User: What is the starting design, and how does it sit on its target?

The target is a bacterial thioesterase: MRFTIKQAVRFRDLDAMGHVNNATYFTYMEEARKEFFNHLLNCASPEDFPFVLAGISCNFSKPIQLKDKVLAVDLWLTHLGRKSFTFSYELYRPDEPSWVFATGESVQVFYDYQQNKSIEIPTDFKVKVQQYLGPKGKS

The binder is a 66-residue minibinder: SDDDNADWDREVEEPAPGGTLDAALALVQELIRAHFAGLTNIAMRIDLPLDESGRYRVRIRVRRLN

Co-folded model of the target and the binder:
């Protein structure tokens, strides 16, 4: 299954052309990650996660404008490896899900900050996220 | 990922000030606004590699979608 949040489009998110700045799409994906981990792990701070972000990408298909008011962000796992896992994202109109603004991907690596090295994903985490594991794209 | 085999149109790469993840994420925002603002129908890949001292770098690659 996919984890879904609703994201308000704020005036401060817009560039001079009235479109949401490309940088802000990554902020929307970050908010989805924070909400997902709050849902899953009952974390109080988004900075307490025991993993590092190795990379993030976005395909920008359609602009988001102030008139959109609210967008939906789906987040799910498309890869669950030994030390790393991949989130996939879809940003779309809540009332018209076929109207996709963007798709994204992020790679997280479980990490021991004291030893400055990657570590294996805990079994407890794998069990908790299993229901969110699915294919890229439409599922 | 298929992105590793793509031809990229534009690229920027800079060290994160102070080498932290928070600084790297702030630098991503700054670089996108400075170099890639207002672009549509593009793919953007951001890599956050660590150097030999454990300090973050930011690499942003952009190409047009077909």
């Amino acid at each position: 299954m996919r984890f879904t949040i609703k994201q308000a489009v704020r005036f401060r998110d817009l560039d001079a052309m009235g479109h949401v700045n490309n940088a802000t799409y990554f902020t929307y994906m970050e908010e989805a990650r924070k909400e997902f981990f709050n849902h899953l792990l009952n974390c109080a701070s988004p900075e307490d996660f025991p993993f590092v972000l190795a990379g993030i990408s976005c395909n920008f298909s359609k602009p988001i404008q102030l008139k959109d008011k609210v967008l939906a962000v789906d987040l799910w796992l498309t890869h669950l490896g030994r030390k790393s896992f991949t989130f996939s994202y879809e940003l779309y109109r809540p009332d018209e899900p076929s109207w996709v603004f963007a798709t994204g991907e992020s790679v997280q690596v479980f990490y021991d900050y004291q030893q400055n090295k990657s570590i294996e994903i805990p079994t407890d985490f794998k069990v908790k996220v299993q229901q969110y594991l699915g294919p890229k794209g439409k599922s | 990922s298929d992105d590793d085999n793509a031809d990229w149109d534009r690229e920027v790469e800079e060290p994160a000030p102070g080498g932290t993840l928070d600084a790297a994420l702030a630098l991503v925002q700054e670089l996108i606004r400075a170099h890639f603002a207002g672009l549509t129908n593009i793919a953007m890949r951001i890599d956050l590699p660590l150097d030999e001292s454990g300090r973050y770098r930011v690499r942003i690659r952009v190409r047009r979608l077909n």

Reply: The binder's second strand pairs with a target strand, with backbone hydrogen bonds from binder residues 41, 42, 44, 46 and 48 to target Phe60, Cys58, Ile56 and Ala54. Its first helix and the following loop lie against target Asn22, Ala23 and Phe26. All structures here are computed, and each edit's effect is inferred from a model's assessment of the interface, not measured.

User: What does the binder edit Leu65Met do?

Reply: Predicted binding is essentially unchanged. Either side chain at this loop position rests against target Asn59, so the starting design remains the current lead.

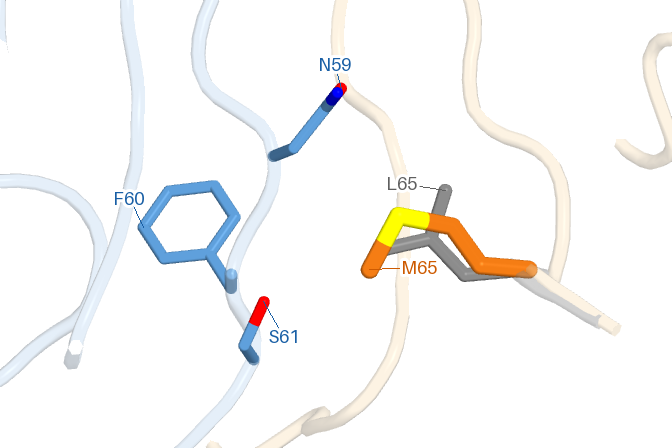
Leu65Met beside target Asn59, Phe60 and Ser61, with the old side chain gray, the new one orange and target residues blue. Throughout, dashed lines are the polar contacts of just the one model drawn; the text goes by what most predictions agree on, which may be fewer bonds.

User: And Gln29Lys?

Reply: It ranks about level and is not kept. This helix residue still touches target Ala23, but trades a hydrogen bond to that residue's backbone for one to target Thr27, perhaps an even exchange.

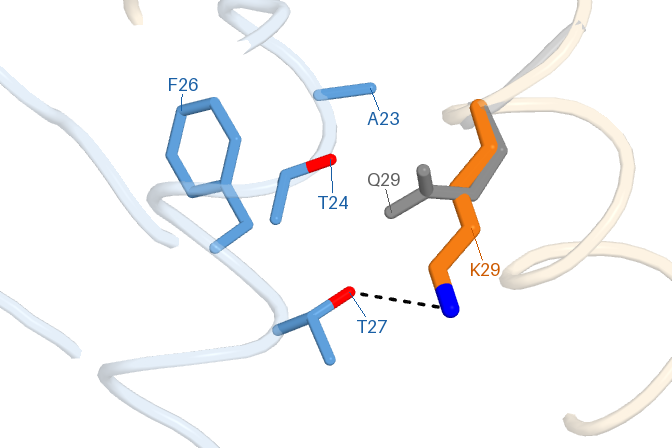
Gln29Lys with target Ala23, Thr24, Phe26 and Thr27.

User: How does Leu39Pro fare?

Reply: Predicted binding is stronger, making this the current lead. The loop keeps its backbone hydrogen bond to target Asn22, and neighboring binder Thr40 gains contact with target Pro63. Proline restricts the backbone and may hold the loop in a favorable shape.

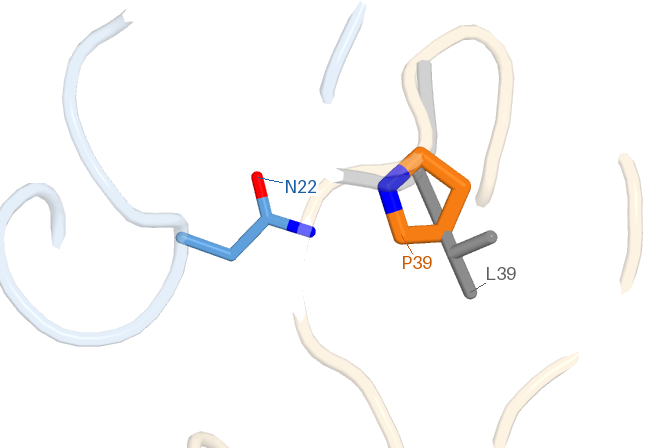
Leu39Pro with target Asn22.

User: What about Arg33Tyr?

Reply: Predicted affinity is lower, so arginine stays. Both helix side chains touch target Asn21 and Ala23, leaving the drop unexplained by contacts. A flexible, charged chain may suit this fairly polar patch better than a rigid ring.

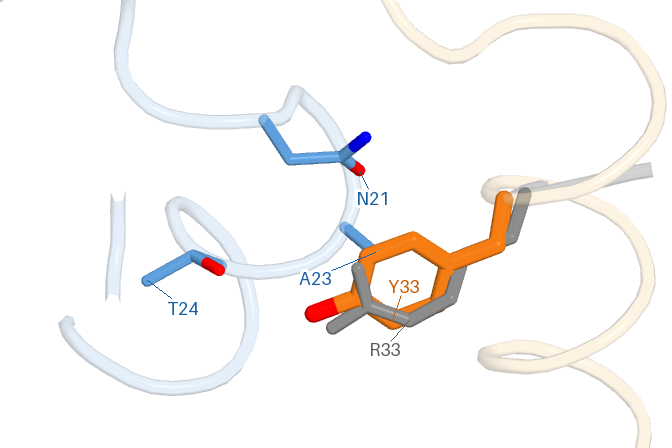
Arg33Tyr with target Asn21, Ala23 and Thr24.

User: What happens with Leu21Pro?

Reply: This is a predicted loss and is dropped. Leucine only grazes target Leu53, whereas proline meets target Val52 and Tyr113, and binder Gln29 gains a hydrogen bond to target Thr27. Those additions don't explain the loss; proline may disturb the binder's helix.

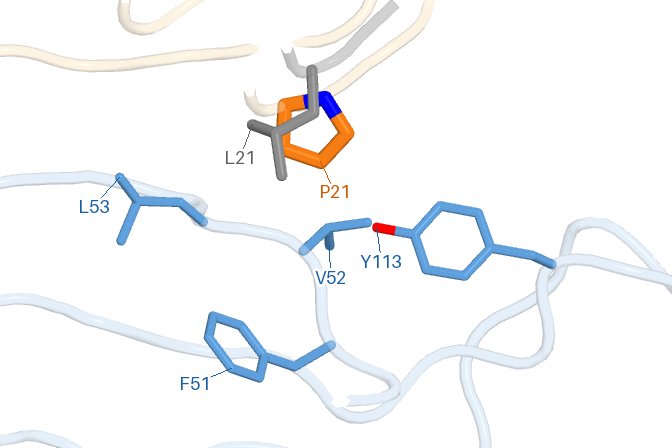
Leu21Pro with target Phe51, Val52, Leu53 and Tyr113.

User: And Ala43Asp?

Reply: It ranks lower, so alanine stays. Alanine, in the pairing strand, scarcely reaches target Cys58 and Asn59, while aspartate lies against Asn59. Aspartate's poor fit to strand structure could outweigh that contact.

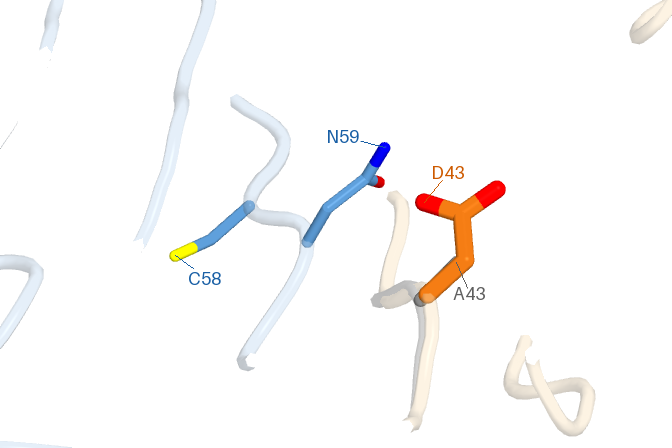
Ala43Asp with target Cys58 and Asn59.

User: What does Tyr56Trp do?

Reply: This design is expected to be a stronger binder and becomes the current lead, with Pro39 retained. The loop tyrosine only brushes target Val52 and Leu53, while tryptophan settles against Val52. Its larger ring probably covers this hydrophobic patch better.

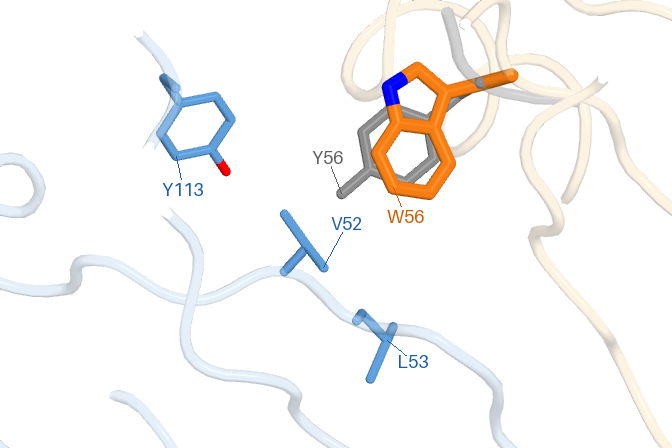
Tyr56Trp with target Val52, Leu53 and Tyr113.

User: How about Ile32Leu?

Reply: Predicted binding is much weaker, and the edit is discarded. From the helix, isoleucine contacts target Asn22, Ala23 and Phe26; leucine keeps only Ala23. Binder Phe36 also loses its backbone hydrogen bond to target Asn22. The two side chains are the same size, so branching shape seems to matter.

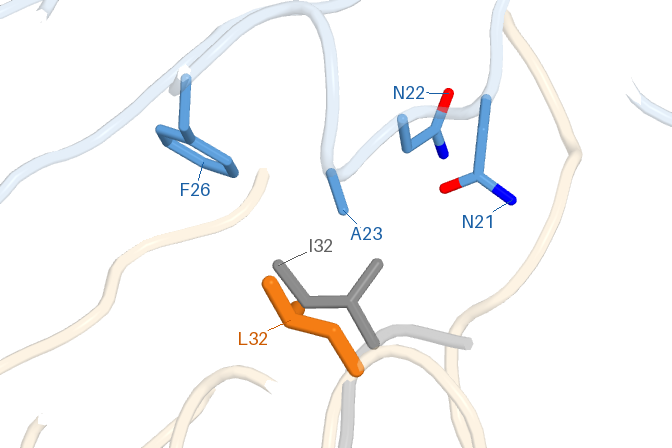
Ile32Leu with target Asn21, Asn22, Ala23 and Phe26.

User: And Asn41Ile?

Reply: Predicted affinity falls, so it is set aside. Isoleucine touches target Phe60, but the backbone hydrogen bond to that residue disappears. Binder Ile42 loses its packing against Phe60, and binder Thr40 loses target Lys62 and Pro63. A branched hydrophobe seems to unsettle this end of the strand.

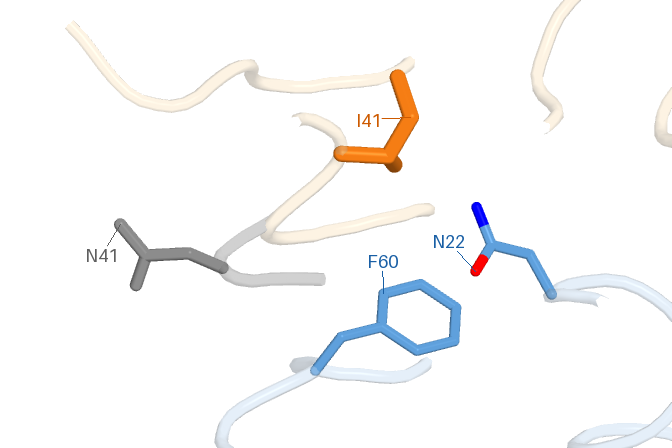
Asn41Ile with target Asn22 and Phe60, the old binder laid onto the new pose.

User: What comes of Ala37Ser?

Reply: The ranking holds about steady, and the current lead stands. The loop alanine just skims target Asn21 and Asn22. Serine forms a backbone hydrogen bond with Asn22, and binder Arg33 gains contact with target Asn21, without a predicted benefit.

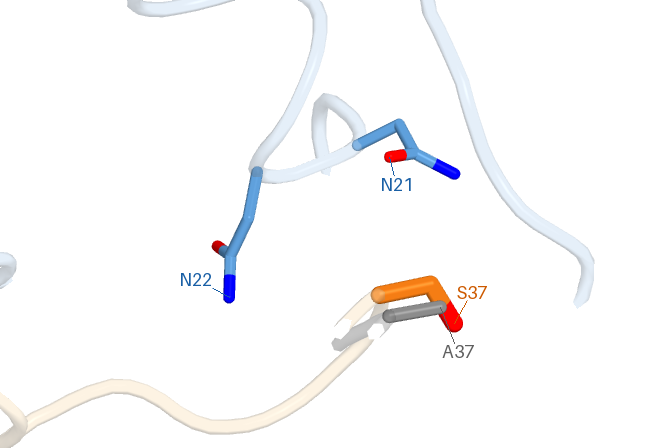
Ala37Ser with target Asn21 and Asn22.

User: What about Ile32Phe?

Reply: It brings a large predicted loss, so isoleucine stays. The ring touches target Ala23 and Phe26 but not Asn22. Although binder Thr40 gains target Ser61, binder Gln29 loses its hold on target Ala23, and binder Phe36 its hydrogen bond to target Asn22. As with leucine, a different shape apparently disrupts the neighbors too.

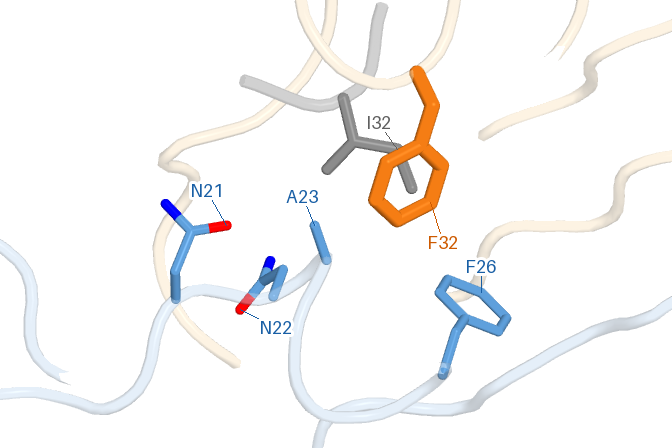
Ile32Phe with target Asn21, Asn22, Ala23 and Phe26.

User: And Pro39Thr?

Reply: This is expected to be a weaker binder, so proline remains. The backbone hydrogen bond to target Asn22 persists, and binder Arg33 gains contact with target Asn21. Leucine, proline and threonine all make that bond, so proline's advantage may lie in its rigidity.

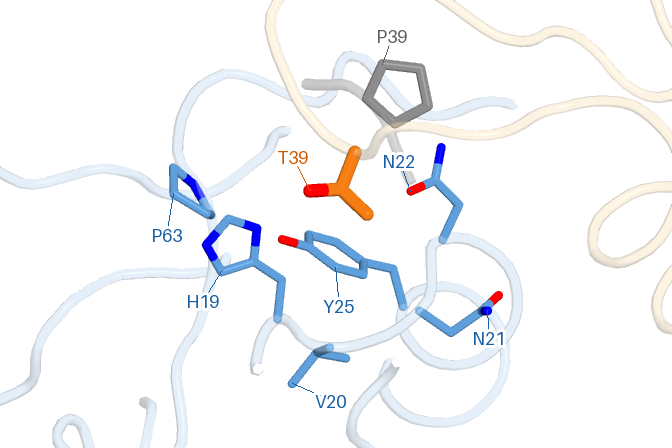
Pro39Thr with target Asn21, Asn22, Tyr25 and Pro63 among the nearby residues.

User: How does Asn41Asp compare?

Reply: Predicted affinity is about the same, and the edit is not adopted. Aspartate resembles asparagine in shape and preserves the backbone hydrogen bond to target Phe60 that isoleucine loses. The added charge appears tolerable.

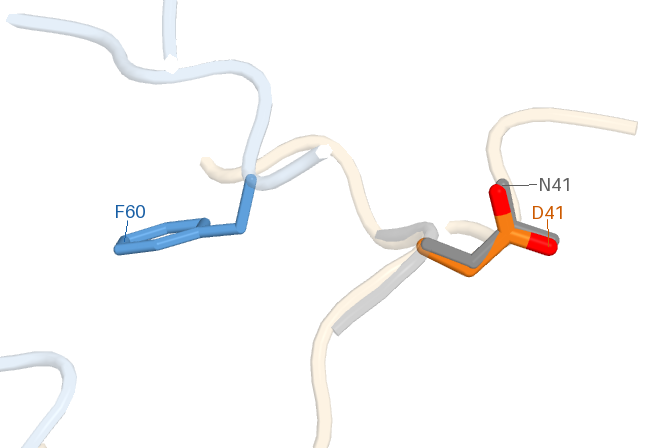
Asn41Asp with target Phe60.

User: What does Leu48Tyr do?

Reply: It ranks far lower and is dropped. This loop position keeps its contacts with target Leu53 and Ala54, including the backbone bond, but the helix rearranges. Binder Leu21 exchanges target Val52 for Glu30, binder Ile32 loses target Phe26, and binder Gln29 loses its hydrogen bond to target Ala23. New contacts from binder Val28 and Thr40 don't compensate. The ring's bulk may be shifting the binder.

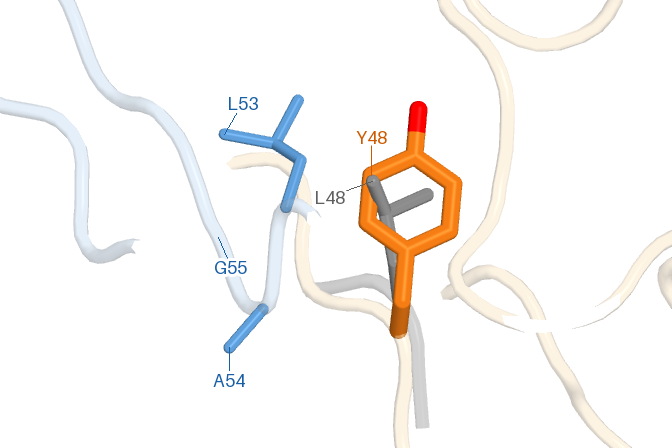
Leu48Tyr with target Leu53, Ala54 and Gly55.

User: And Leu21Tyr?

Reply: It yields a predicted gain and joins Pro39 and Trp56 in the current lead. Leucine by now touches target Val52; tyrosine keeps that contact, adds target Leu53 and hydrogen-bonds to its backbone, though binder Leu48 loses contact with Leu53. A ring with a polar tip plausibly suits hydrophobic side chains beside an available backbone group.

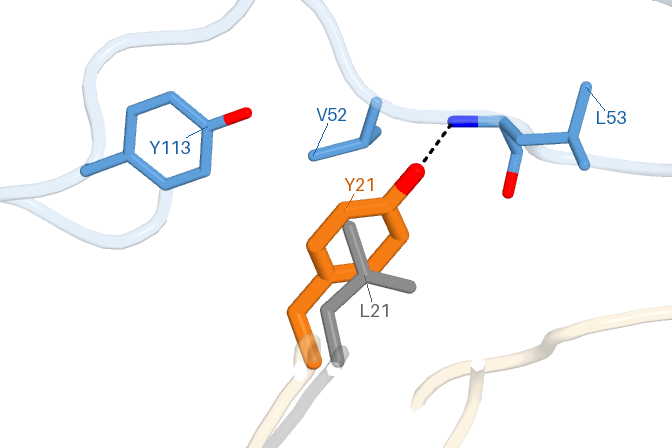
Leu21Tyr with target Val52, Leu53 and Tyr113.

User: What about Leu48Ile?

Reply: Predicted binding stays much the same, so leucine is retained. Isoleucine keeps the backbone hydrogen bond to target Ala54 while shifting its packing from Ala54 to Leu53. Unlike tyrosine, it adds no bulk, which may be why it is tolerated.

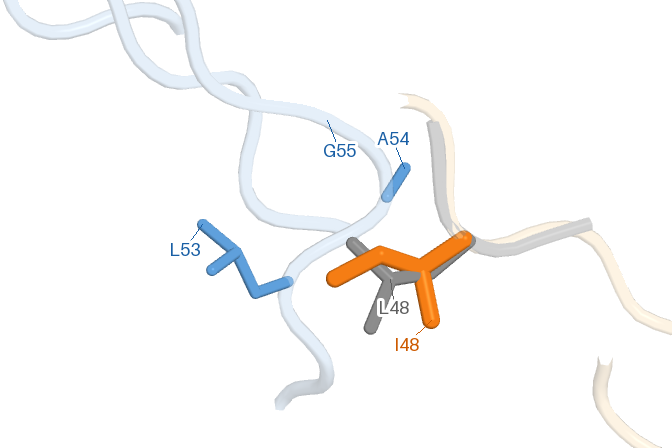
Leu48Ile with target Leu53, Ala54 and Gly55.

User: How does Ile46Glu fare?

Reply: Predicted binding is far weaker, and the edit is rejected. Isoleucine, in the pairing strand, nestles against target Phe26 and Ile56 and makes a backbone hydrogen bond with Ile56. With glutamate, the binder cannot be placed reliably, so its contacts are unknown. Burying a charge among these hydrophobic residues is the likely problem.

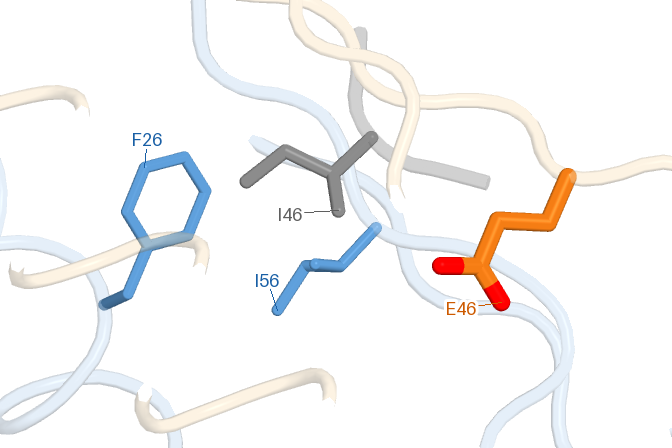
Ile46Glu with target Phe26 and Ile56, the variant laid onto the earlier design's pose.

User: Which design ranks highest overall?

Reply: The one combining Leu39Pro, Tyr56Trp and Leu21Tyr. It ranks far above the start, with a confidently predicted interface in which binder Trp56 also reaches target Tyr111.

Its sequence is: SDDDNADWDREVEEPAPGGTYDAALALVQELIRAHFAGPTNIAMRIDLPLDESGRWRVRIRVRRLN

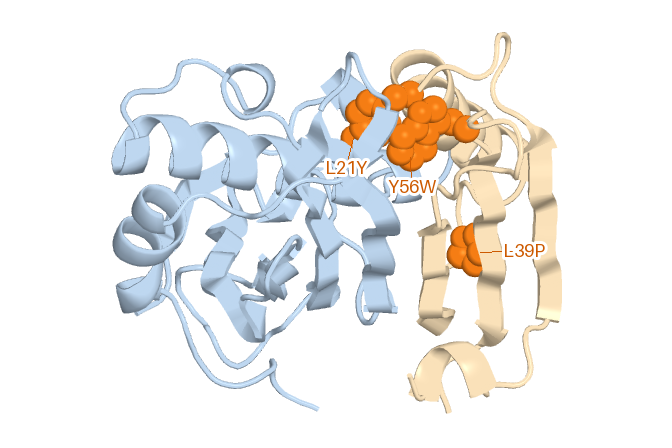
The whole final complex, with the target pale blue, the binder pale orange and side chains that differ from the start as orange spheres.

User: What does this target want from a binder?

Reply: The predictions favor a strand paired with the target's backbone from Ala54 to Phe60, plus hydrophobic cover for target Phe26 from binder Ile32, Met44 and Ile46. Ile32 seems to need its particular shape, while Met44 is untested. They also favor aromatic rings at binder positions 21 and 56, tyrosine and tryptophan respectively, against the target's Val52 region, and proline at binder position 39 in the loop that bonds to target Asn22.

Elsewhere on the binder, position 41 suits asparagine or aspartate, and 48 suits leucine or isoleucine. The modest substitutions at 29, 37 and 65 make little difference.

The predictions argue most strongly against glutamate at 46, leucine or phenylalanine at 32, and tyrosine at 48. They also disfavor proline at 21, tyrosine at 33, threonine at 39, isoleucine at 41 and aspartate at 43. An added contact is not reliably a predicted gain, especially if it comes at the cost of the surrounding packing and backbone bonds.